Q: The target is a DUF6634 family protein from Rhodobacterales: MTSRSFELGISGPTSDDLKNAPTISPWIAIRDPEYGGAILVGMQTGHPTLRGPLISTSRLCGIDASRTWARTVSRWYRLNDPATADNLTERLGRKAAGLRARALEFSELQALIAEDLVREGLKDV

The starting nanobody, numbered sequentially along the chain, is: EVQLVESGGGLVQAGGSLRLSCAASGSILSNAWLRWYRQAPGKQRELVASIDNYGNTNYVDSVKGRFTISRDNAENTLYLQMNSLKPEDTAVYYCWDFLVWILFGEYWGQGTQVTVSS

In silico complex, binder last:
């Protein structure tokens, strides 16, 4: 289950994988407070009918170095704008500060994924 | 404004059933960790059931086999089906949503009272 998603995060998506993937913009990475690792929170588009725009993802398994896509345990996501103070405040109002305070820096995010890859046997120490 | 609104509580005899519902304005329940907590008079609020982003469920031992947590993505609604109710289940029941908690910090709705008589 999880190991396949980590393998996909290493190899990256095909164009078909991204064709129907939801988009998150703005997006922010935080540490999962219950299970560890990283998750994304952000404003998604792609399914107009069943959900509000704000989501959190399952555990992040891979992320593009240029930040154009992510793979979670469950699915591919297209990524547009990373969160900034301005674009989060525009979308979330004054509560954006609480979310920003939880933000992982990209190097921290990559380190968490690398730790998970080691645990999955997909990367040497 | 985001509010969690619990409903479905009431007075029921032991052995009875109730189904609790939780709705959120703004449809923020989708794709999030969702939980039910309860608080009996004079006691601390305790976790009852959870459903995670993967759909896995967990229950406190005292309700396993009697309570079922579920969600309806079409209705953006969290449920707690409570069967074989016991007087010990008497409490105010609260829902919890990870995104609400991340955005607003500690936040609780009014809750819904469940009273189980002998």
């Amino acid at each position: 289950m999880t190991s396949r998603s980590f393998e996909l995060g290493i190899s990256g998506p095909t164009s078909d994988d991204l064709k129907n993937a939801p988009t998150i913009s703005p997006w922010i990475a935080i540490r999962d407070p219950e299970y560890g690792g990283a998750i994304l929170v952000g404003m998604q588009t792609g399914h107009p009918t069943l959900r509000g725009p704000l989501i959190s993802t399952s555990r992040l398994c891979g992320i593009d170095a240029s930040r154009t896509w992510a793979r979670t345990v469950s699915r591919w996501y297209r990524l547009n704008d990373p969160a900034t103070a301005d674009n989060l405040t525009e979308r979330l109002g004054r509560k954006a500060a609480g979310l920003r305070a939880r933000a992982l820096e990209f190097s921290e995010l990559q380190a968490l994924i690398a730790e998970d890859l080691v645990r999955e046997g997909l990367k040497d120490v | 404004e985001v509010q969690l609104v619990e409903s479905g509580g009431g007075l029921v005899q032991a052995g009875g059933s109730l189904r609790l519902s939780c709705a959120a304005s703004g449809s923020i329940l989708s794709n999030a960790w969702l939980r039910w907590y309860r608080q009996a008079p004079g006691k601390q609020r305790e976790l009852v059931a959870s459903i995670d982003n993967y759909g896995n469920t967990n229950y406190v031992d005292s309700v396993k086999g009697r309570f079922t947590i579920s969600r309806d993505n079409a209705e953006n609604t969290l449920y707690l089906q409570m069967n074989s109710l016991k007087p010990e289940d008497t409490a105010v029941y609260y829902c919890w949503d990870f995104l609400v908690w991340i955005l607003f910090g500690e936040y609780w709705g009014q809750g819904t009272q469940v009273t189980v008589s002998s």

A: All structures and changes in binding here come from prediction, not measurement.

Q: What does N58K in the binder's CDR2 do?

A: It is predicted to be neutral. Neither asparagine nor lysine keeps a steady contact with the target, so the added charge seems to matter little. The starting design remains the template, the best so far, on which each mutant is built.

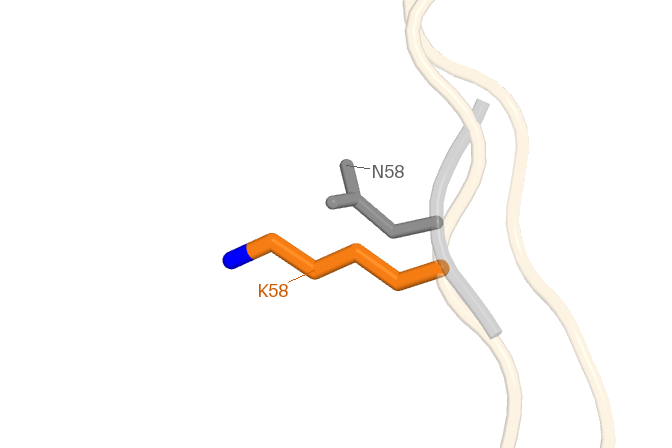
Binder change N58K has no target residue near enough to draw; close-ups show old side chains in gray, new ones in orange and target residues in blue. In every panel, a dashed line is a polar contact in that particular model; some don't hold up in repeat predictions, and the text doesn't count them.

Q: What about G26A and R35N in CDR1, with D52G in CDR2?

A: The mutant ranks lower and is set aside. In the template, binder R35 forms a salt bridge with target E34, and binder D52 hydrogen-bonds to target Y35, while G26 has no lasting contact. The mutant cannot be placed reliably. Losing those polar links to the target loop is a plausible cause, though the changes cannot be separated.

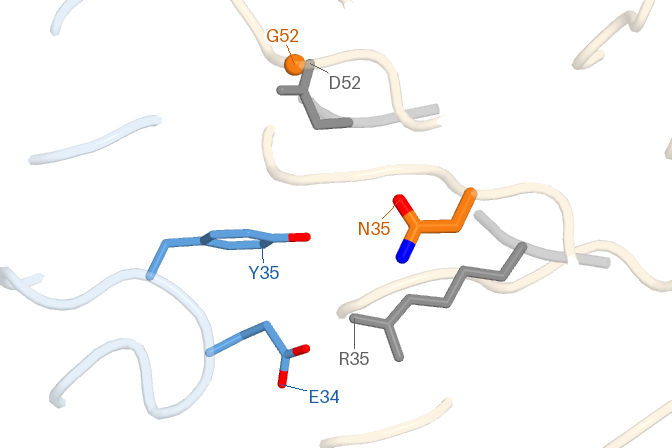
R35N and D52G are shown with target E34 and Y35.

Q: And L34A in CDR1 with F104G in CDR3?

A: Predicted affinity decreases, so neither is kept. Binder F104 rests against K95 on a target helix, and glycine has no side chain to replace it. Binder L34 has no steady target contact but may support the nanobody's fold. The mutant's pose is uncertain, and either change could be responsible.

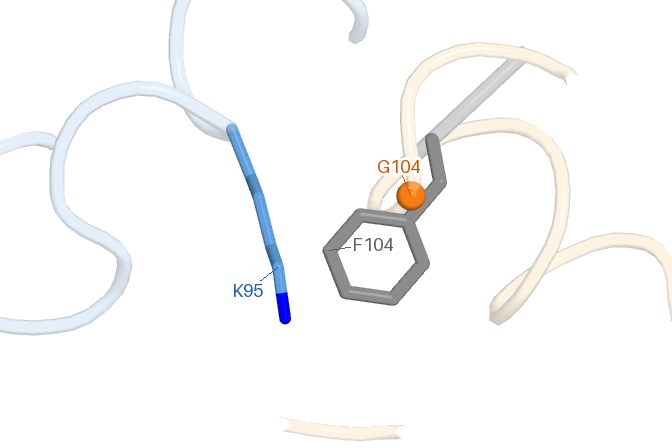
F104G is shown beside target K95.

Q: How does F98S in CDR3 fare?

A: It is predicted to be deleterious and is dropped. The phenylalanine lies against target I30, P33, I39 and S56, a mostly nonpolar patch. Serine is probably too small and polar to cover that surface, and no dependable pose emerges.

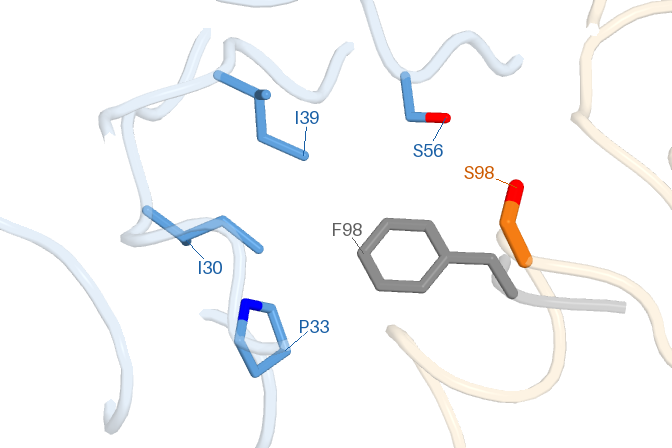
F98S is shown with target I30, P33, I39 and S56.

Q: What happens with I102T, also in CDR3?

A: This is a predicted loss, and the template stands. The isoleucine packs against R102 of the target. Threonine keeps the branched shape but adds a hydroxyl, which may be unwelcome here. The mutant's placement is too uncertain to confirm that.

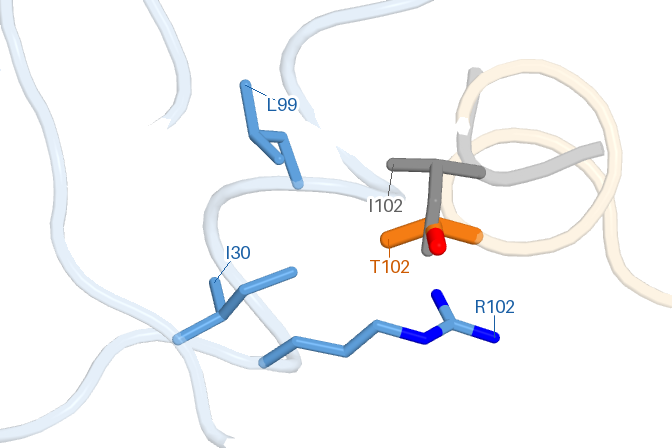
I102T is shown near target I30, L99 and R102.

Q: What do F98L and E106D do together in CDR3?

A: The modelled interface improves, and this mutant becomes the template. Leucine retains the contacts with target P33 and I39 but gives up I30 and S56. Binder position 106 has no steady contact with either acid.

Elsewhere, binder R35 switches its salt bridge from target E34 to D32 and packs against target Y35, and binder N31 gains a hydrogen bond to the backbone of target R51. Binder W33 and Y54 lose contact with target D32 and V73, respectively. A smaller hydrophobic residue may let the binder settle differently, but neither change can be credited alone.

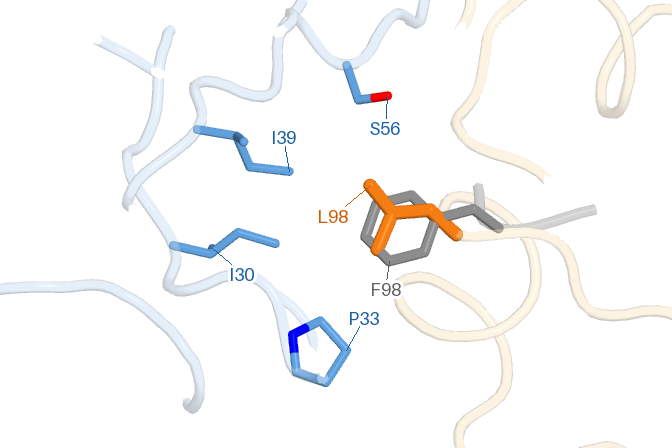
F98L is shown with target I30, P33, I39 and S56.

Q: What if that leucine is replaced through L98Q?

A: Predicted affinity decreases sharply, so leucine stays. Glutamine is of similar size but brings an amide to where leucine meets target P33 and I39, and the model finds no convincing pose. Together with the serine result, this suggests that the position needs nonpolar character.

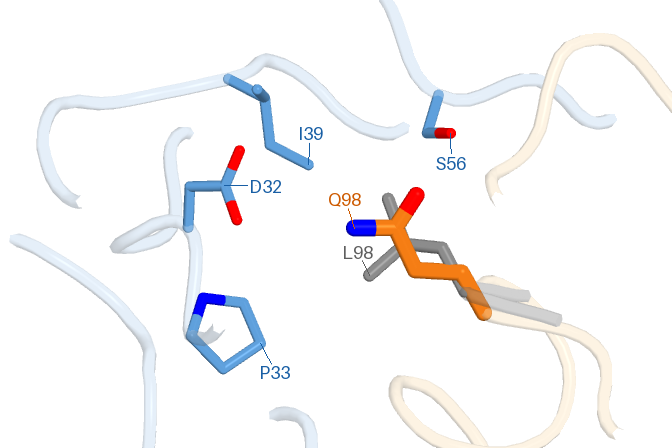
L98Q is shown with target D32, P33, I39 and S56.

Q: What is the effect of A32S in CDR1?

A: It is predicted to be beneficial and joins the template. Both alanine and serine only graze target S56. Binder L99 gains packing against that same residue, while binder N31 loses its packing on target I55 and binder N53 on target L50. These shifts do not clearly explain the result.

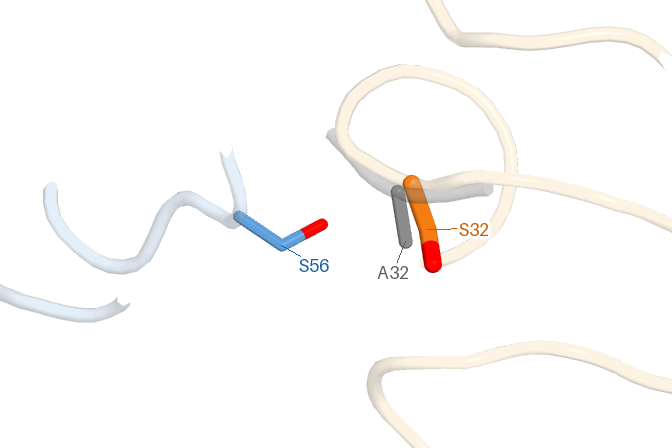
A32S is shown beside target S56.

Q: How about N31L in CDR1 with G105Q in CDR3?

A: The mutant ranks far lower and is discarded. Binder N31 packs against target L50 and hydrogen-bonds to the backbone of target L54. Leucine's side chain cannot make such a bond and only brushes L50. Position 105 loses its faint contact with target R102.

Binder S32 gains a hydrogen bond to target S56 and binder L99 reaches target V41, but binder W101 loses its backbone bond to target R102, and binder I102 leaves target I30 and V41. The missing amide or the loss of a flexible glycine could each contribute.

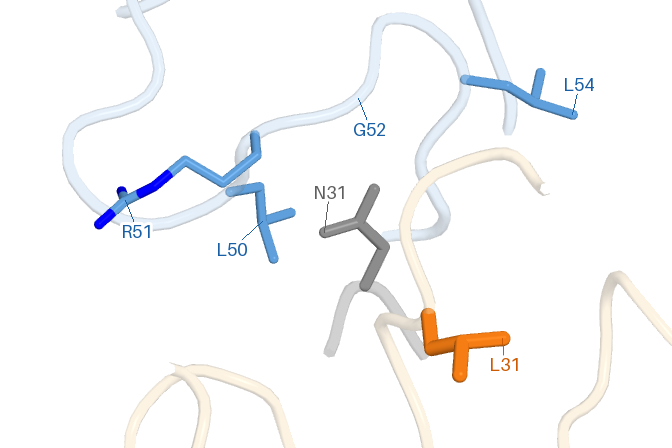
N31L is shown with target L50, R51, G52 and L54.

Q: What does I102A do in CDR3?

A: Predicted affinity increases, and alanine is carried forward. It gives up isoleucine's packing against target I30, V41 and L99, while the backbone hydrogen bond to target R102 survives. Binder L99 now meets target V41, and binder L103 moves from target L54 to target L99. The smaller side chain may let its neighbors fit better, without the polar group that threonine brings.

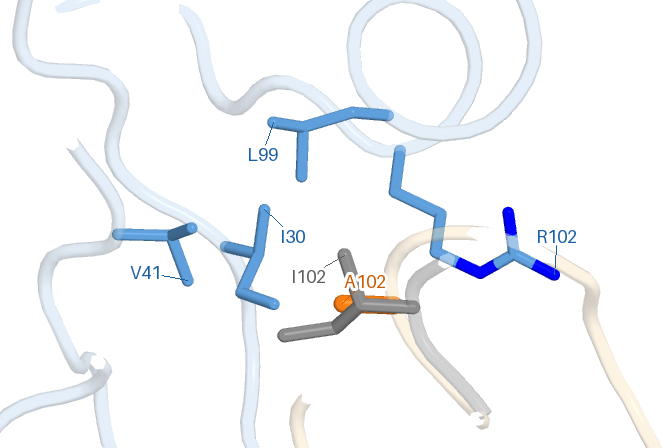
I102A is shown with target I30, V41, L99 and R102.

Q: And A102E at the same position?

A: The predicted loss is large, so alanine remains. The template bonds to target R102 through its backbone here, and the mutant has no reliable pose. Glutamate might seem a partner for that arginine, but it probably pushes bulk and charge into largely hydrophobic surroundings.

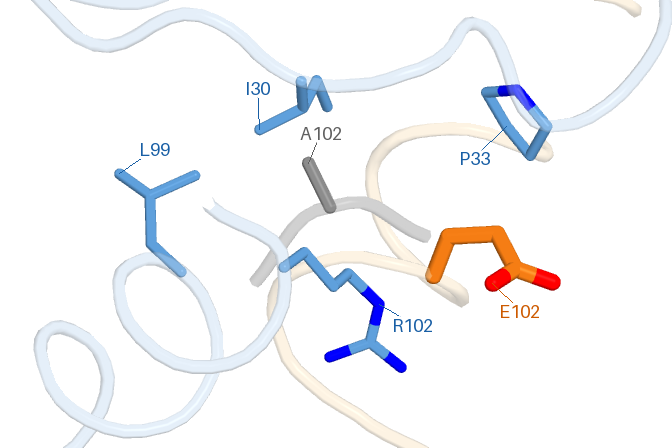
A102E is shown among target I30, P33, L99 and R102.

Q: How does A102H compare with the template?

A: It ranks much lower and is not adopted. Again the binder cannot be positioned with confidence, leaving the fate of the backbone bond to target R102 unknown. A bulky polar ring seems ill suited to a spot where a methyl group suffices.

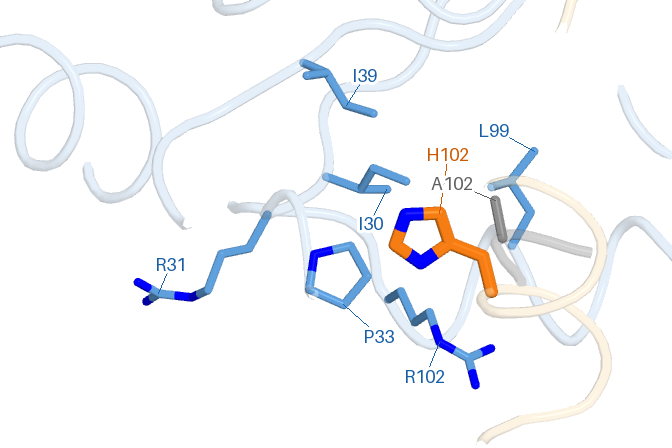
A102H is shown among target I30, R31, P33, I39, L99 and R102.

Q: What comes of Y54A, T57I and N58K together in CDR2?

A: They give a predicted gain, and all three enter the template. Binder Y54 packs against target S74 and R75 and hydrogen-bonds to Y77, whereas alanine just skims target S58 and S74. Binder position 57 has no steady contact before or after. Binder K58 packs against target Y35, which asparagine hardly reaches, although it also lies near the like charge of target R59.

That packing may help, but N58K alone is predicted to be neutral in the starting design, so the source of the gain is unresolved.

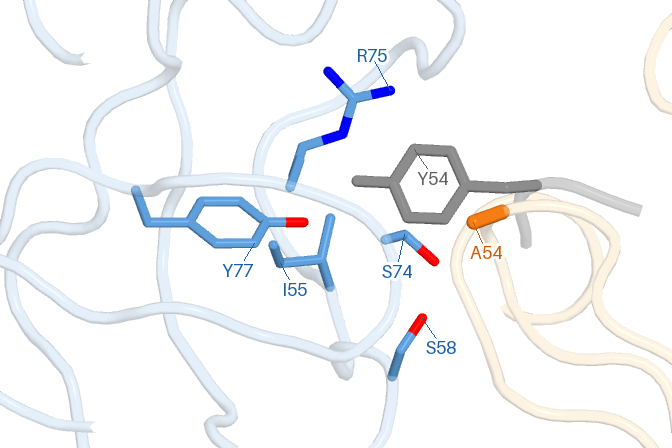
Y54A is shown with target I55, S58, S74, R75 and Y77.

Q: What does F104G do on its own?

A: Predicted affinity is about unchanged, and the template keeps phenylalanine. Packing against target K95 gives way to glancing contacts with target G98 and R102, so the ring appears dispensable here. This points toward L34A in the earlier pairing, though the template has changed since then.

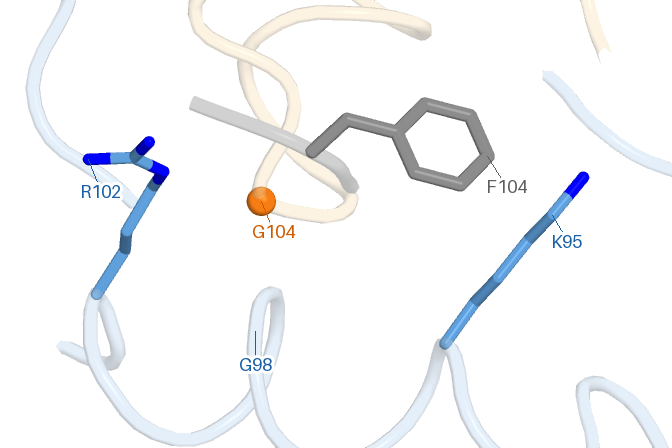
F104G is shown with target K95, G98 and R102.

Q: What about A102L with L103N in CDR3?

A: The modelled interface deteriorates markedly, and both are dropped. In the template, binder A102 makes its backbone bond to target R102, and binder L103 packs against K95 and L99 on the target helix. The mutant has no well-defined pose. Leucine may crowd position 102, asparagine may be too polar for 103, or both.

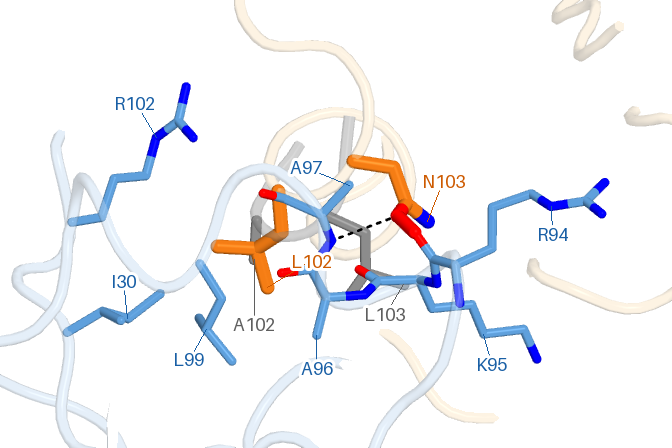
A102L and L103N are shown with target I30, R94, K95, A96, A97, L99 and R102.

Q: How do N31Y and S32Y in CDR1 fare with W101Q in CDR3?

A: The combination is predicted to be strongly deleterious and is left behind. Binder N31 packs against target L50 and hydrogen-bonds to the backbone of target R51, G52, L54 and S56, the last through its own backbone. Binder S32 lightly touches target S56, and binder W101 packs against target P33 and R102, also bonding to the latter through its backbone.

The mutant's placement is unresolved. The tyrosines may be too bulky, and glutamine lacks tryptophan's broad ring, but their effects cannot be told apart.

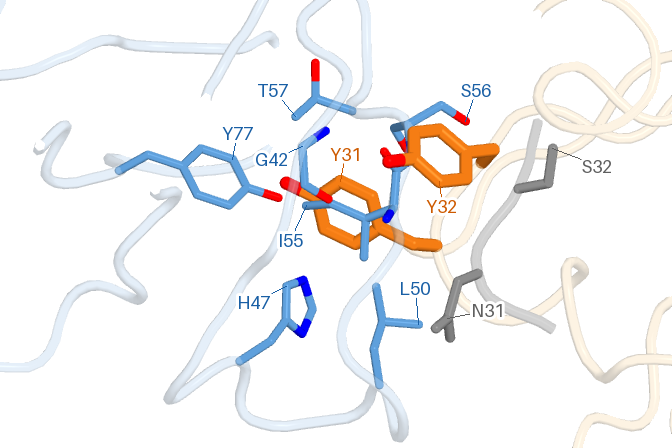
N31Y and S32Y are overlaid on the template's pose with target G42, H47, L50, I55, S56, T57 and Y77.

Q: And N31I and S32E in CDR1, with K58V in CDR2?

A: Predicted affinity decreases steeply, and the template is retained. Isoleucine keeps none of binder N31's contacts, and valine scarcely reaches target Y35. Binder E32 does pack against target I55 and bond to the backbone of S56, and binder W101 and L103 pick up target I30 and L54, respectively. However, binder W33, S50 and N56 lose their respective links to target S56, Y35 and S74.

Every mutant that replaces N31 ranks far lower, which suggests its amide matters, though each also carries other changes.

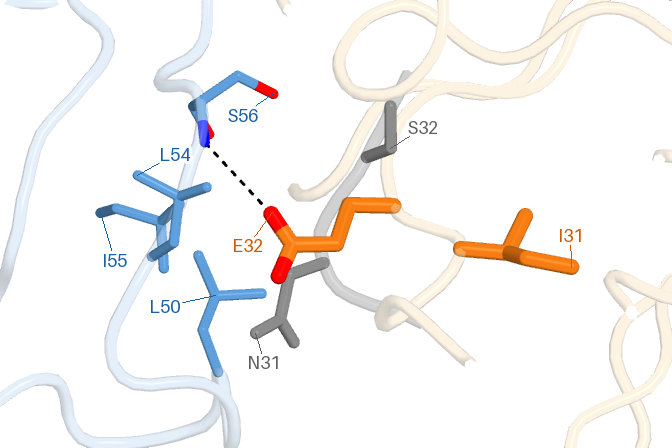
N31I and S32E are shown with target L50, L54, I55 and S56, with the template overlaid on the mutant's pose.

Q: Which design is best overall?

A: The template carrying A32S, Y54A, T57I, N58K, F98L, I102A and E106D ranks far higher than the start and has a confidently predicted interface. Its sequence is: EVQLVESGGGLVQAGGSLRLSCAASGSILSNSWLRWYRQAPGKQRELVASIDNAGNIKYVDSVKGRFTISRDNAENTLYLQMNSLKPEDTAVYYCWDLLVWALFGDYWGQGTQVTVSS

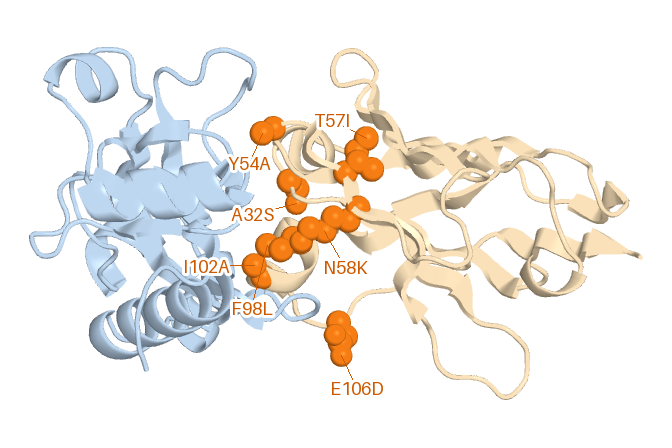
The whole complex shows the target in pale blue, the binder in pale orange and side chains that differ from the start as orange spheres.

Q: What does this target want from a binder?

A: The predictions favor a hydrophobic CDR3 with carefully sized side chains. Binder L98 covers target I39, and binder L99 lies against target V41 and the L54 to S56 strand. Binder W96 and W101 meet target P33, and binder L103 rests on the target helix. Position 102 does best as a small nonpolar residue whose backbone bonds to target R102, while the ring at 104 appears optional.

Around this core, the models favor asparagine at binder 31 to bond with the target backbone, with a small serine beside it. Binder W33 packs against target Y35, I39, S58 and R59, and binder R35 pairs with target D32. Framework residues Y37 and L47, along with S50 and K58, surround target E34 and Y35, while binder D52, N53 and N56 add hydrogen bonds.

The predictions argue against polar side chains at binder 98 and against polar, charged or bulky ones at 102. Less certainly, because the changes come in groups, they also discourage replacing N31, W101 or L103, or removing R35 and D52 together.